# Antibody Fv design against a DUF192 domain-containing protein

The binder covers a patch of short strands and adjoining loops on a DUF192 domain-containing protein from Actinomycetota, where hydrophobic side chains lie among charged ones. Structures and outcomes alike are computed, not measured, with each mutation's effect inferred from the predicted interface.

Target sequence: MRDLVSIAAAEVPATRGARRKGLLGRDGIEGAFVIKPCRQVHTVGMKFAIDVAFCDRTGLVVHSATLKPGRLSRLVMRSSLAIEAEAGSFKSWGLAIGDVIEVRS

Starting Fv: VH: EVQLVQSGAEVKKPGSSVKVSCKASGYTFNSYIISWVRQAPGQGLEWMGEITLIYGTTYYAQKFQGRVTITADESTSTAYMELSSLRSEDTAVYYCARTRSLAYPFDYWGQGTLVTVSS VL: NFMLTQPHSVSESPGKTVTISCTRSSGSIGRTAYQWYQQRPGSAPTTVIYRDSNRPSGVPDRFSGSIDSSSNSASLTISGLKTEDEADYYCQSFDVDIRGVVFGGGTKLTVL

Predicted complex (target, then binder):
Amino acid sequence: MRDLVSIAAAEVPATRGARRKGLLGRDGIEGAFVIKPCRQVHTVGMKFAIDVAFCDRTGLVVHSATLKPGRLSRLVMRSSLAIEAEAGSFKSWGLAIGDVIEVRS
Amino acid sequence: EVQLVQSGAEVKKPGSSVKVSCKASGYTFNSYIISWVRQAPGQGLEWMGEITLIYGTTYYAQKFQGRVTITADESTSTAYMELSSLRSEDTAVYYCARTRSLAYPFDYWGQGTLVTVSS
Amino acid sequence: NFMLTQPHSVSESPGKTVTISCTRSSGSIGRTAYQWYQQRPGSAPTTVIYRDSNRPSGVPDRFSGSIDSSSNSASLTISGLKTEDEADYYCQSFDVDIRGVVFGGGTKLTVL
Repeated sequence: MRDLVSIAAAEVPATRGARRKGLLGRDGIEGAFVIKPCRQVHTVGMKFAIDVAFCDRTGLVVHSATLKPGRLSRLVMRSSLAIEAEAGSFKSWGLAIGDVIEVRS
Repeated sequence: EVQLVQSGAEVKKPGSSVKVSCKASGYTFNSYIISWVRQAPGQGLEWMGEITLIYGTTYYAQKFQGRVTITADESTSTAYMELSSLRSEDTAVYYCARTRSLAYPFDYWGQGTLVTVSS
Repeated sequence: NFMLTQPHSVSESPGKTVTISCTRSSGSIGRTAYQWYQQRPGSAPTTVIYRDSNRPSGVPDRFSGSIDSSSNSASLTISGLKTEDEADYYCQSFDVDIRGVVFGGGTKLTVL
């Protein structure tokens, strides 16, 4: 069982504006950034690469990828939320496809 | 120390049901997935299904859908597997095993419960 | 759904190296983690490799795991074979679409 509070500090944007902005303009992030709902992410205009995980409604990570700046992820129809972190973070945390996660705040 | 202790061997007639228990100790019960895996004599490992305790959700292999029910009692830290409409080919050792997630191994296994189905 | 295919049996002499293959029937092998279990008669399985190439504490470094994208297979390699390595070995992964565990058919290793 993966718990984002147990793995890393998470930013969960409260507004549509914050969700739309994402990590745009930042040089990096400590911990995780959670977008809900989310089925696809992009890195257009970003300054750093990210790891992204897509989770279904049961908390299962069904797809994961690393995106360089200026990229668009595949559309993950089953996804109900996305978790973004600086590239390399998921390997460090042991987060992978098949994990069952819970976002606590 | 982590332990998974299963109920004892059973002999059953065709058409009946069996319910095997798996008592967990030494860890936070709700933080793990419990799976049931069986092994017929001389055969390989066969995954039957699981319960994800934090959400209380169950998932079953298609082969057993409709015949298997996996439950848990959090107050006693015990998981159960019930297999109905037993046939002779259901004779096997039944294991419970825990994992953190589908991405991780079954790191602790119960001792196994032999279920023999014969007329 | 996919299957994991292992050779039914392999054998090799003490001190030599054996590799047990685990071939995925469909979909890319690199998407999901692979585990390897050792099972001796009368005992529950024990983990010898997890998440493709990691060893649990207590497993000798002569056990190693790898993924080969070109053959769509995972492999368990045991070097410096000892008679105590004689056992059944299972690979295991999972299917995120049906949320289910998949075992290979198992390989009997004989050390002669």

Binder residues are marked HC (heavy chain) or LC (light chain), and unmarked residues are the target's. Numbering is sequential along each chain. Each candidate is built on and compared with the incumbent, the best design so far.

## Candidate 1

HC S31L, HC A103R and LC R99F have a strongly negative predicted effect. No reliable pose emerges. In the incumbent, HC A103 in CDR-H3 rests against G98, LC R99 hydrogen-bonds to T58 and lies against L60, and HC S31 grazes M1. Arginine may be too bulky for the alanine's place, though that change is not isolated.

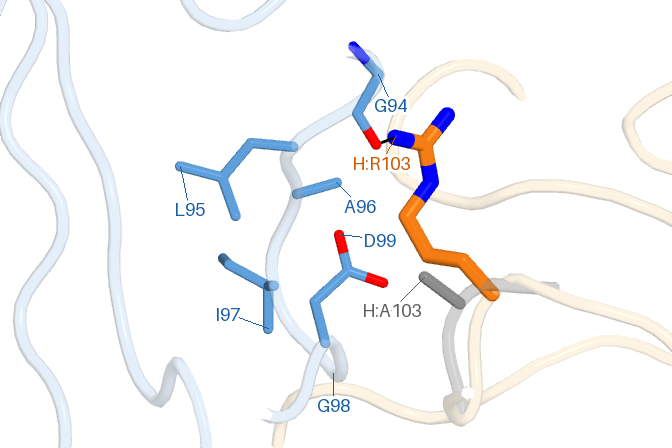
HC A103R, old side chain gray and new orange, with target residues G94 to D99 in blue. These views use one predicted model apiece and draw its polar contacts as dashes; the text goes by what most predictions agree on, which may be fewer bonds.

## Candidate 2

With HC Y59F, HC L102E and LC D97Y, the design underperforms badly in silico and cannot be placed with confidence. HC Y59 only brushes T58 beforehand, but HC L102 sits on G98 and pairs with its backbone, and LC D97 forms a salt bridge with R78. Burying a carboxylate and removing that bridge could both be costly.

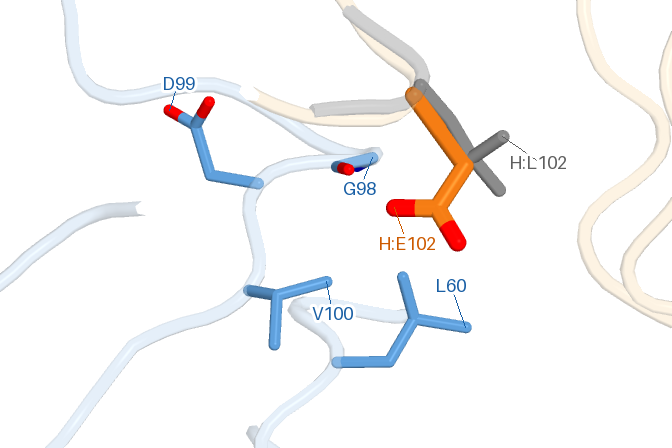
HC L102E overlaid on the incumbent's pose, near target L60, G98 and V100.

## Candidate 3

HC Y104R, LC R31D and LC I98N leave predicted affinity about level and are not kept. HC R104 retains the tyrosine's hydrogen bond to the G94 backbone and trades one with R2 for a salt bridge to D99. LC D31 loses the arginine's bond to the V62 backbone, while LC 98 has no stable contact either way. Elsewhere, HC A103 gains a backbone bond to G98 and contacts with M1 disappear, so gains and losses may cancel.

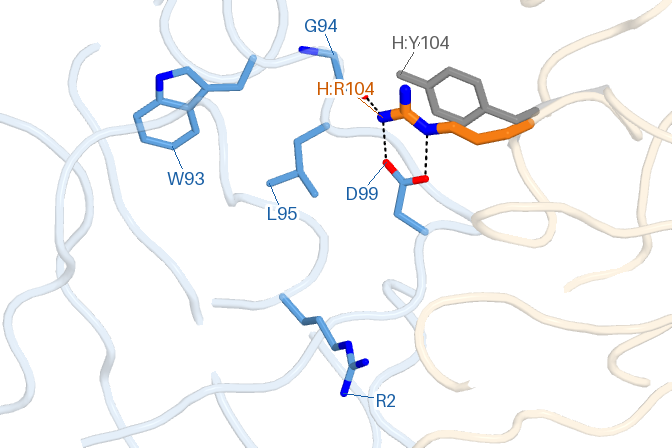
HC Y104R with target R2, G94 and D99.

## Candidate 4

Combining HC I54K, HC R100L and LC R31D is expected to reduce affinity. HC K54 stays against M1 and adds a salt bridge to E102, and LC R51 gains one to D99. However, HC 100 loses its backbone bond to M1, and LC 31 its bond to V62. These losses may outweigh the new charge pairs.

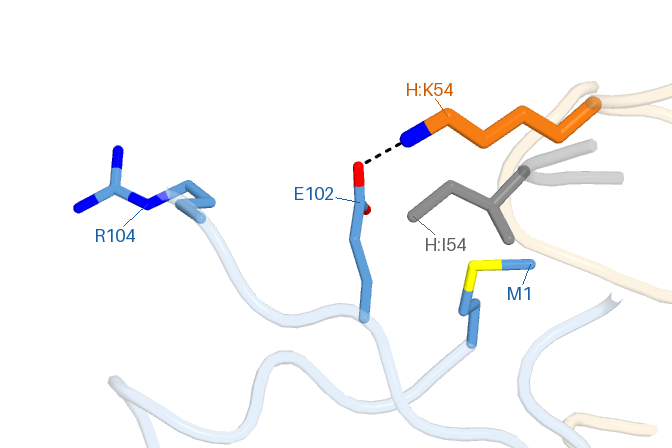
HC I54K with target M1, E102 and R104.

## Candidate 5

LC V96E alone has a large negative predicted effect, leaving no dependable pose. The original CDR-L3 valine bonds to R78 through its backbone and lies near L60, V62 and I97. Glutamate could make the same backbone bond, so the likely problem is its charge in hydrophobic surroundings.

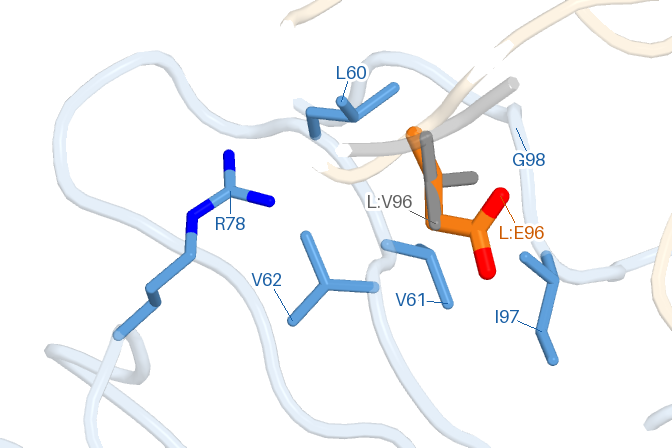
LC V96E with target L60, V62, R78 and I97.

## Candidate 6

HC Y55L, HC R100F and LC G100T underperform severely in silico, and the pose becomes uncertain. Leucine lacks the hydroxyl that lets HC Y55 bond to the I101 backbone, which may contribute. In the incumbent, HC R100 pairs with the M1 backbone, whereas LC G100 makes no lasting contact.

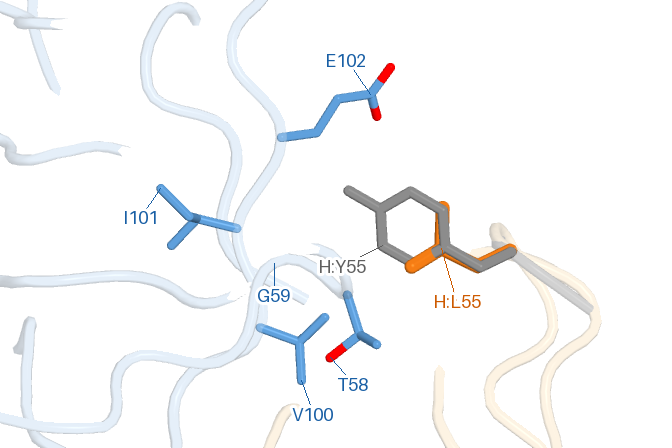
HC Y55L overlaid on the incumbent's pose, near target T58, G59 and I101.

## Candidate 7

A sharp drop in affinity is expected from HC R100T, HC A103Y, LC R51G and LC R99H. The original residues contact M1, G98, G94 and T58, respectively, while the variant has no trustworthy pose. As in candidate 1, a large side chain at HC 103 may crowd G98, but both candidates also replace LC R99.

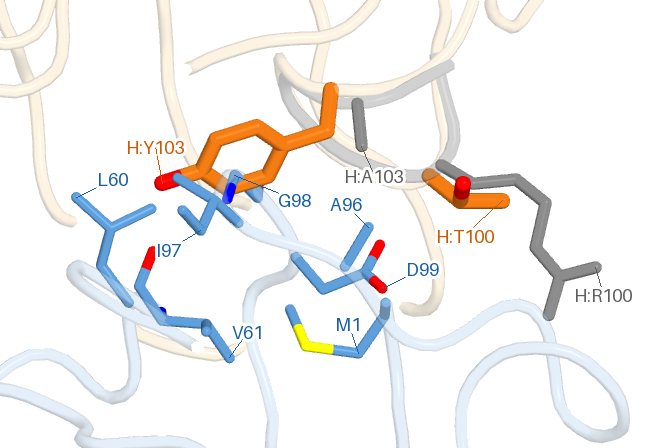
HC A103Y and HC R100T overlaid on the incumbent's pose, near target M1, G98 and D99.

## Candidate 8

The predicted effect of HC S31K, HC Y104R, LC R31S and LC F94Y is roughly neutral, so the incumbent stays. HC R104 again pairs with D99 as contacts with M1 fall away. LC Y94 remains against G98 and exchanges packing on I97 for a bond to its backbone. Possibly offsetting the gains, HC K31 approaches the like charge of target R104, and LC S31 loses the V62 bond.

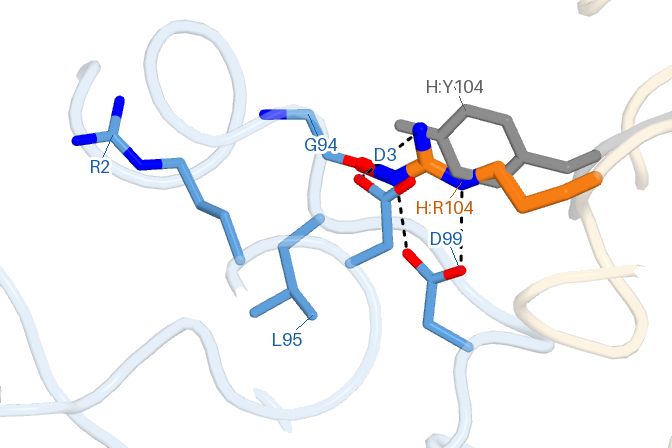
HC Y104R with target R2, D3, G94 and D99.

## Candidate 9

HC I33W, HC L102H and LC F94N fall far below the incumbent in silico, with no credible pose. HC I33 originally just skims V100, but HC L102 and LC F94 both cover G98, the latter also reaching I97. Glycine leaves the backbone open to close packing, which these more polar replacements may supply poorly.

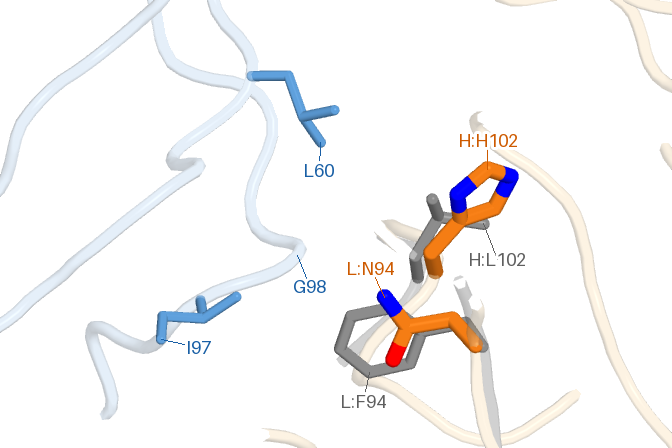
HC L102H and LC F94N overlaid on the incumbent's pose, near target L60, I97 and G98.

## Candidate 10

For HC I54L, HC L102T and LC R51H, the predicted effect is strongly negative. The pose is unresolved, so only the former contacts offer clues. Threonine may be too short to cover G98, and histidine too short to reach the G94 backbone. The change at HC 54, beside M1, is more conservative.

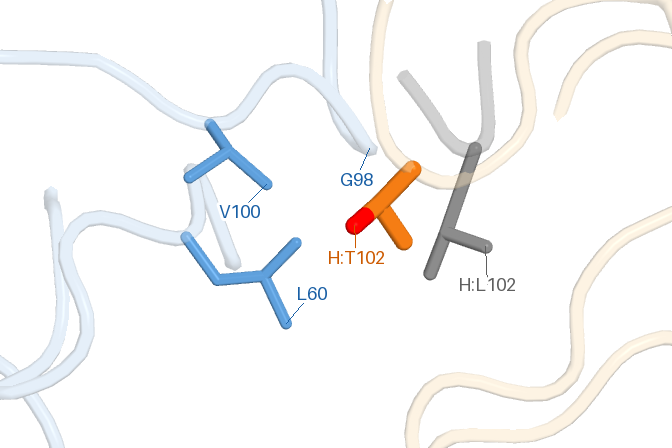
HC L102T overlaid on the incumbent's pose, near target L60, G98 and V100.

## Candidate 11

LC R51E, LC F94I and LC V96I together underperform in silico and yield no reliable pose. Glutamate cannot donate the arginine's hydrogen bond to G94, and LC 94 loses the ring that covers I97 and G98. Their effects cannot be separated from that of enlarging LC 96, beside R78.

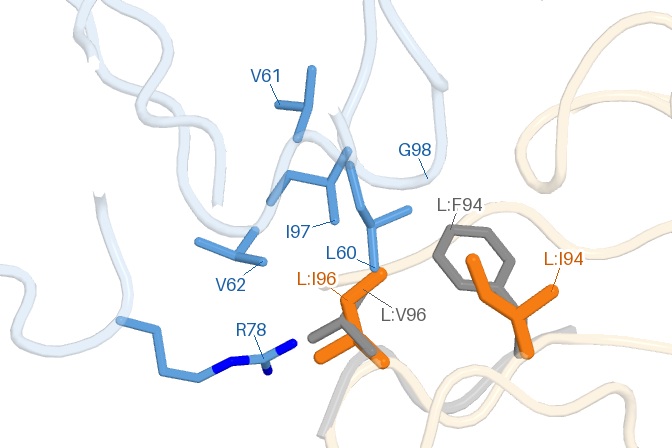
LC V96I and LC F94I with target L60, V62, I97 and G98.

## Candidate 12

On its own, HC S31K is expected to reduce affinity. The CDR-H1 serine hardly meets M1, and the lysine variant has no settled pose. Repulsion from target R104, suggested by candidate 8, is a possible cause.

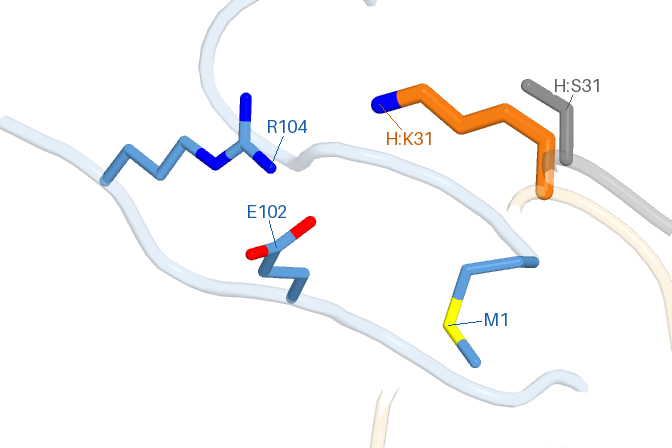
HC S31K with target M1, E102 and R104.

## Candidate 13

HC G56D, HC Y104R and LC V96I outperform the starting design in silico and are all carried forward. LC I96 keeps the backbone bond to R78 and now nestles against L60, V62 and I97. HC R104 bridges to D99, HC A103 gains its backbone bond to G98, and contacts with M1 are lost. HC 56 has no persistent contact before or after.

Since HC Y104R also appears in the neutral candidates, fuller hydrophobic packing is a plausible difference. It is not isolated, however, and in candidate 11 the accompanying mutations would have to mask it.

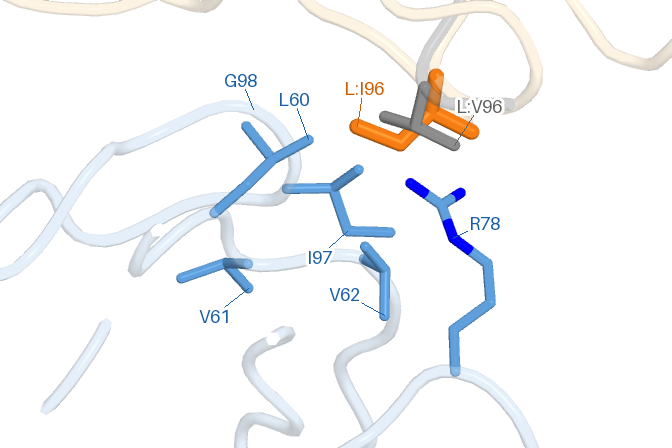
LC V96I with target L60, V62, R78 and I97.

## Candidate 14

Adding HC T52L, HC F106L, LC R31D and LC A33L has a positive predicted effect, giving a new incumbent. HC L52 now brushes T58 and V100, and LC L33 grazes A96, where the smaller originals make no stable contact. LC 31 gives up its light touch on V62 and I97, HC 106 stays off the target, and HC Y55 leaves G59. These small shifts do not clearly explain the gain.

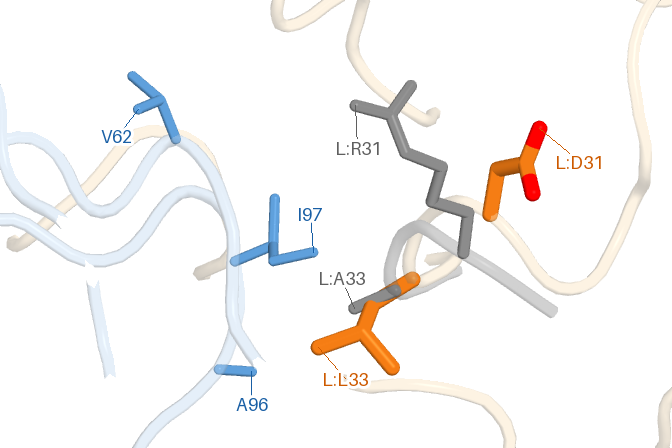
LC R31D and LC A33L with target V62, A96 and I97.

## Candidate 15

HC I54K alone is expected to enhance affinity and is kept. The CDR-H2 isoleucine lightly touches E102, but the lysine has no steady partner, unlike in candidate 4. Elsewhere, HC Y55 bonds to the T58 backbone, HC A103 meets D99 and HC R104 settles against D3. HC S101 loses its bond to D99, and HC R104 its links to G94 and D99. The benefit seems indirect and may depend on the surrounding sequence.

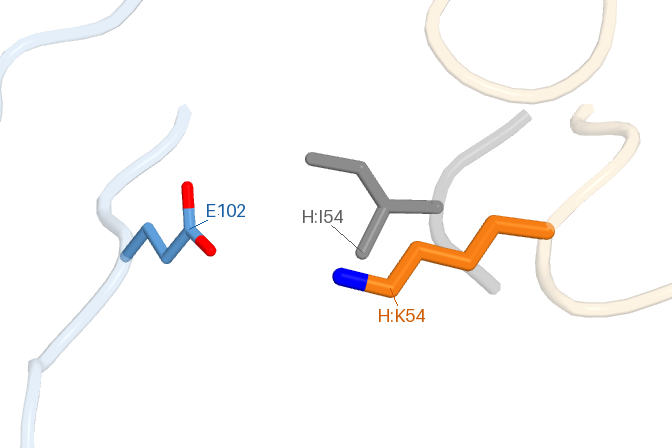
HC I54K with target E102.

## Candidate 16

LC S53T makes little difference in silico and is not adopted. Neither side chain at this CDR-L2 position holds a target contact, which fits the neutral result.

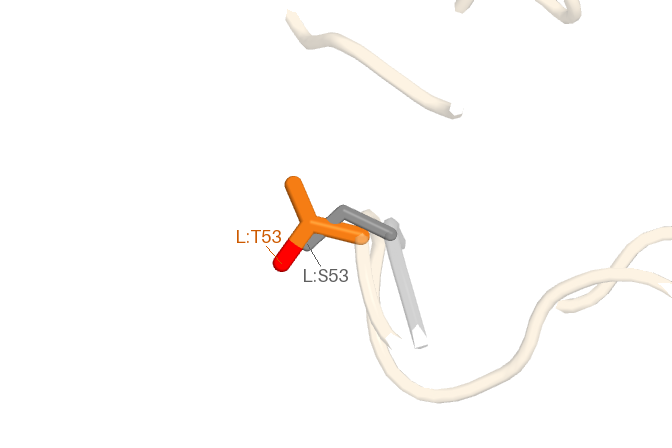
LC S53T, with no target residue near enough to draw.

## The resulting design

Candidate 15 is the overall best, carrying HC T52L, HC I54K, HC G56D, HC Y104R, HC F106L, LC R31D, LC A33L and LC V96I. It far outperforms the start in silico, although confidence in its predicted interface is only moderate.

Final Fv: VH: EVQLVQSGAEVKKPGSSVKVSCKASGYTFNSYIISWVRQAPGQGLEWMGEILLKYDTTYYAQKFQGRVTITADESTSTAYMELSSLRSEDTAVYYCARTRSLARPLDYWGQGTLVTVSS VL: NFMLTQPHSVSESPGKTVTISCTRSSGSIGDTLYQWYQQRPGSAPTTVIYRDSNRPSGVPDRFSGSIDSSSNSASLTISGLKTEDEADYYCQSFDIDIRGVVFGGGTKLTVL

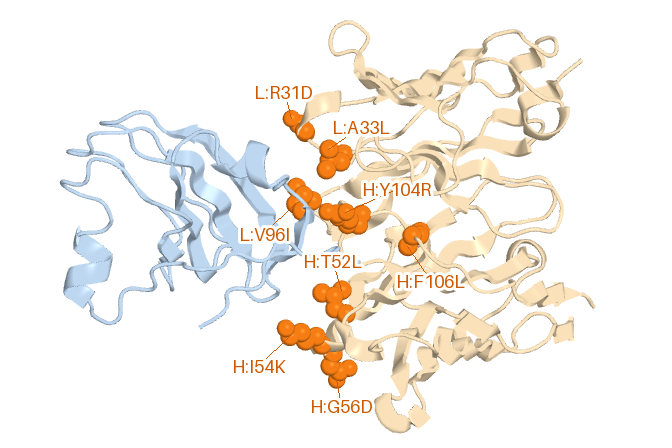
The whole final complex, target pale blue and binder pale orange, with side chains that differ from the start as orange spheres.

## What this target wants

The predictions favor a close fit around G98. HC S101, HC L102 and HC A103 hydrogen-bond to its backbone, while LC F94 covers I97 and G98. Leucine at HC 102, a small residue at HC 103 and an aromatic ring at LC 94 appear preferred, though these positions change only in combinations. LC 96 suits a branched hydrophobic side chain against L60, V62 and I97, and leucines at HC 52 and LC 33 extend the packing to T58 and A96.

Polar contacts surround this core in the final model. LC R51 pairs with D99 and bonds to G94, LC R99 pairs with D56, HC Y55 bonds to T58, and HC Y32 and HC R104 engage D3.

The predictions argue most directly against glutamate at LC 96 and lysine at HC 31. They also disfavor combinations that put bulk at HC 103, make HC 102 polar, or remove the arginine at LC 51 or LC 99.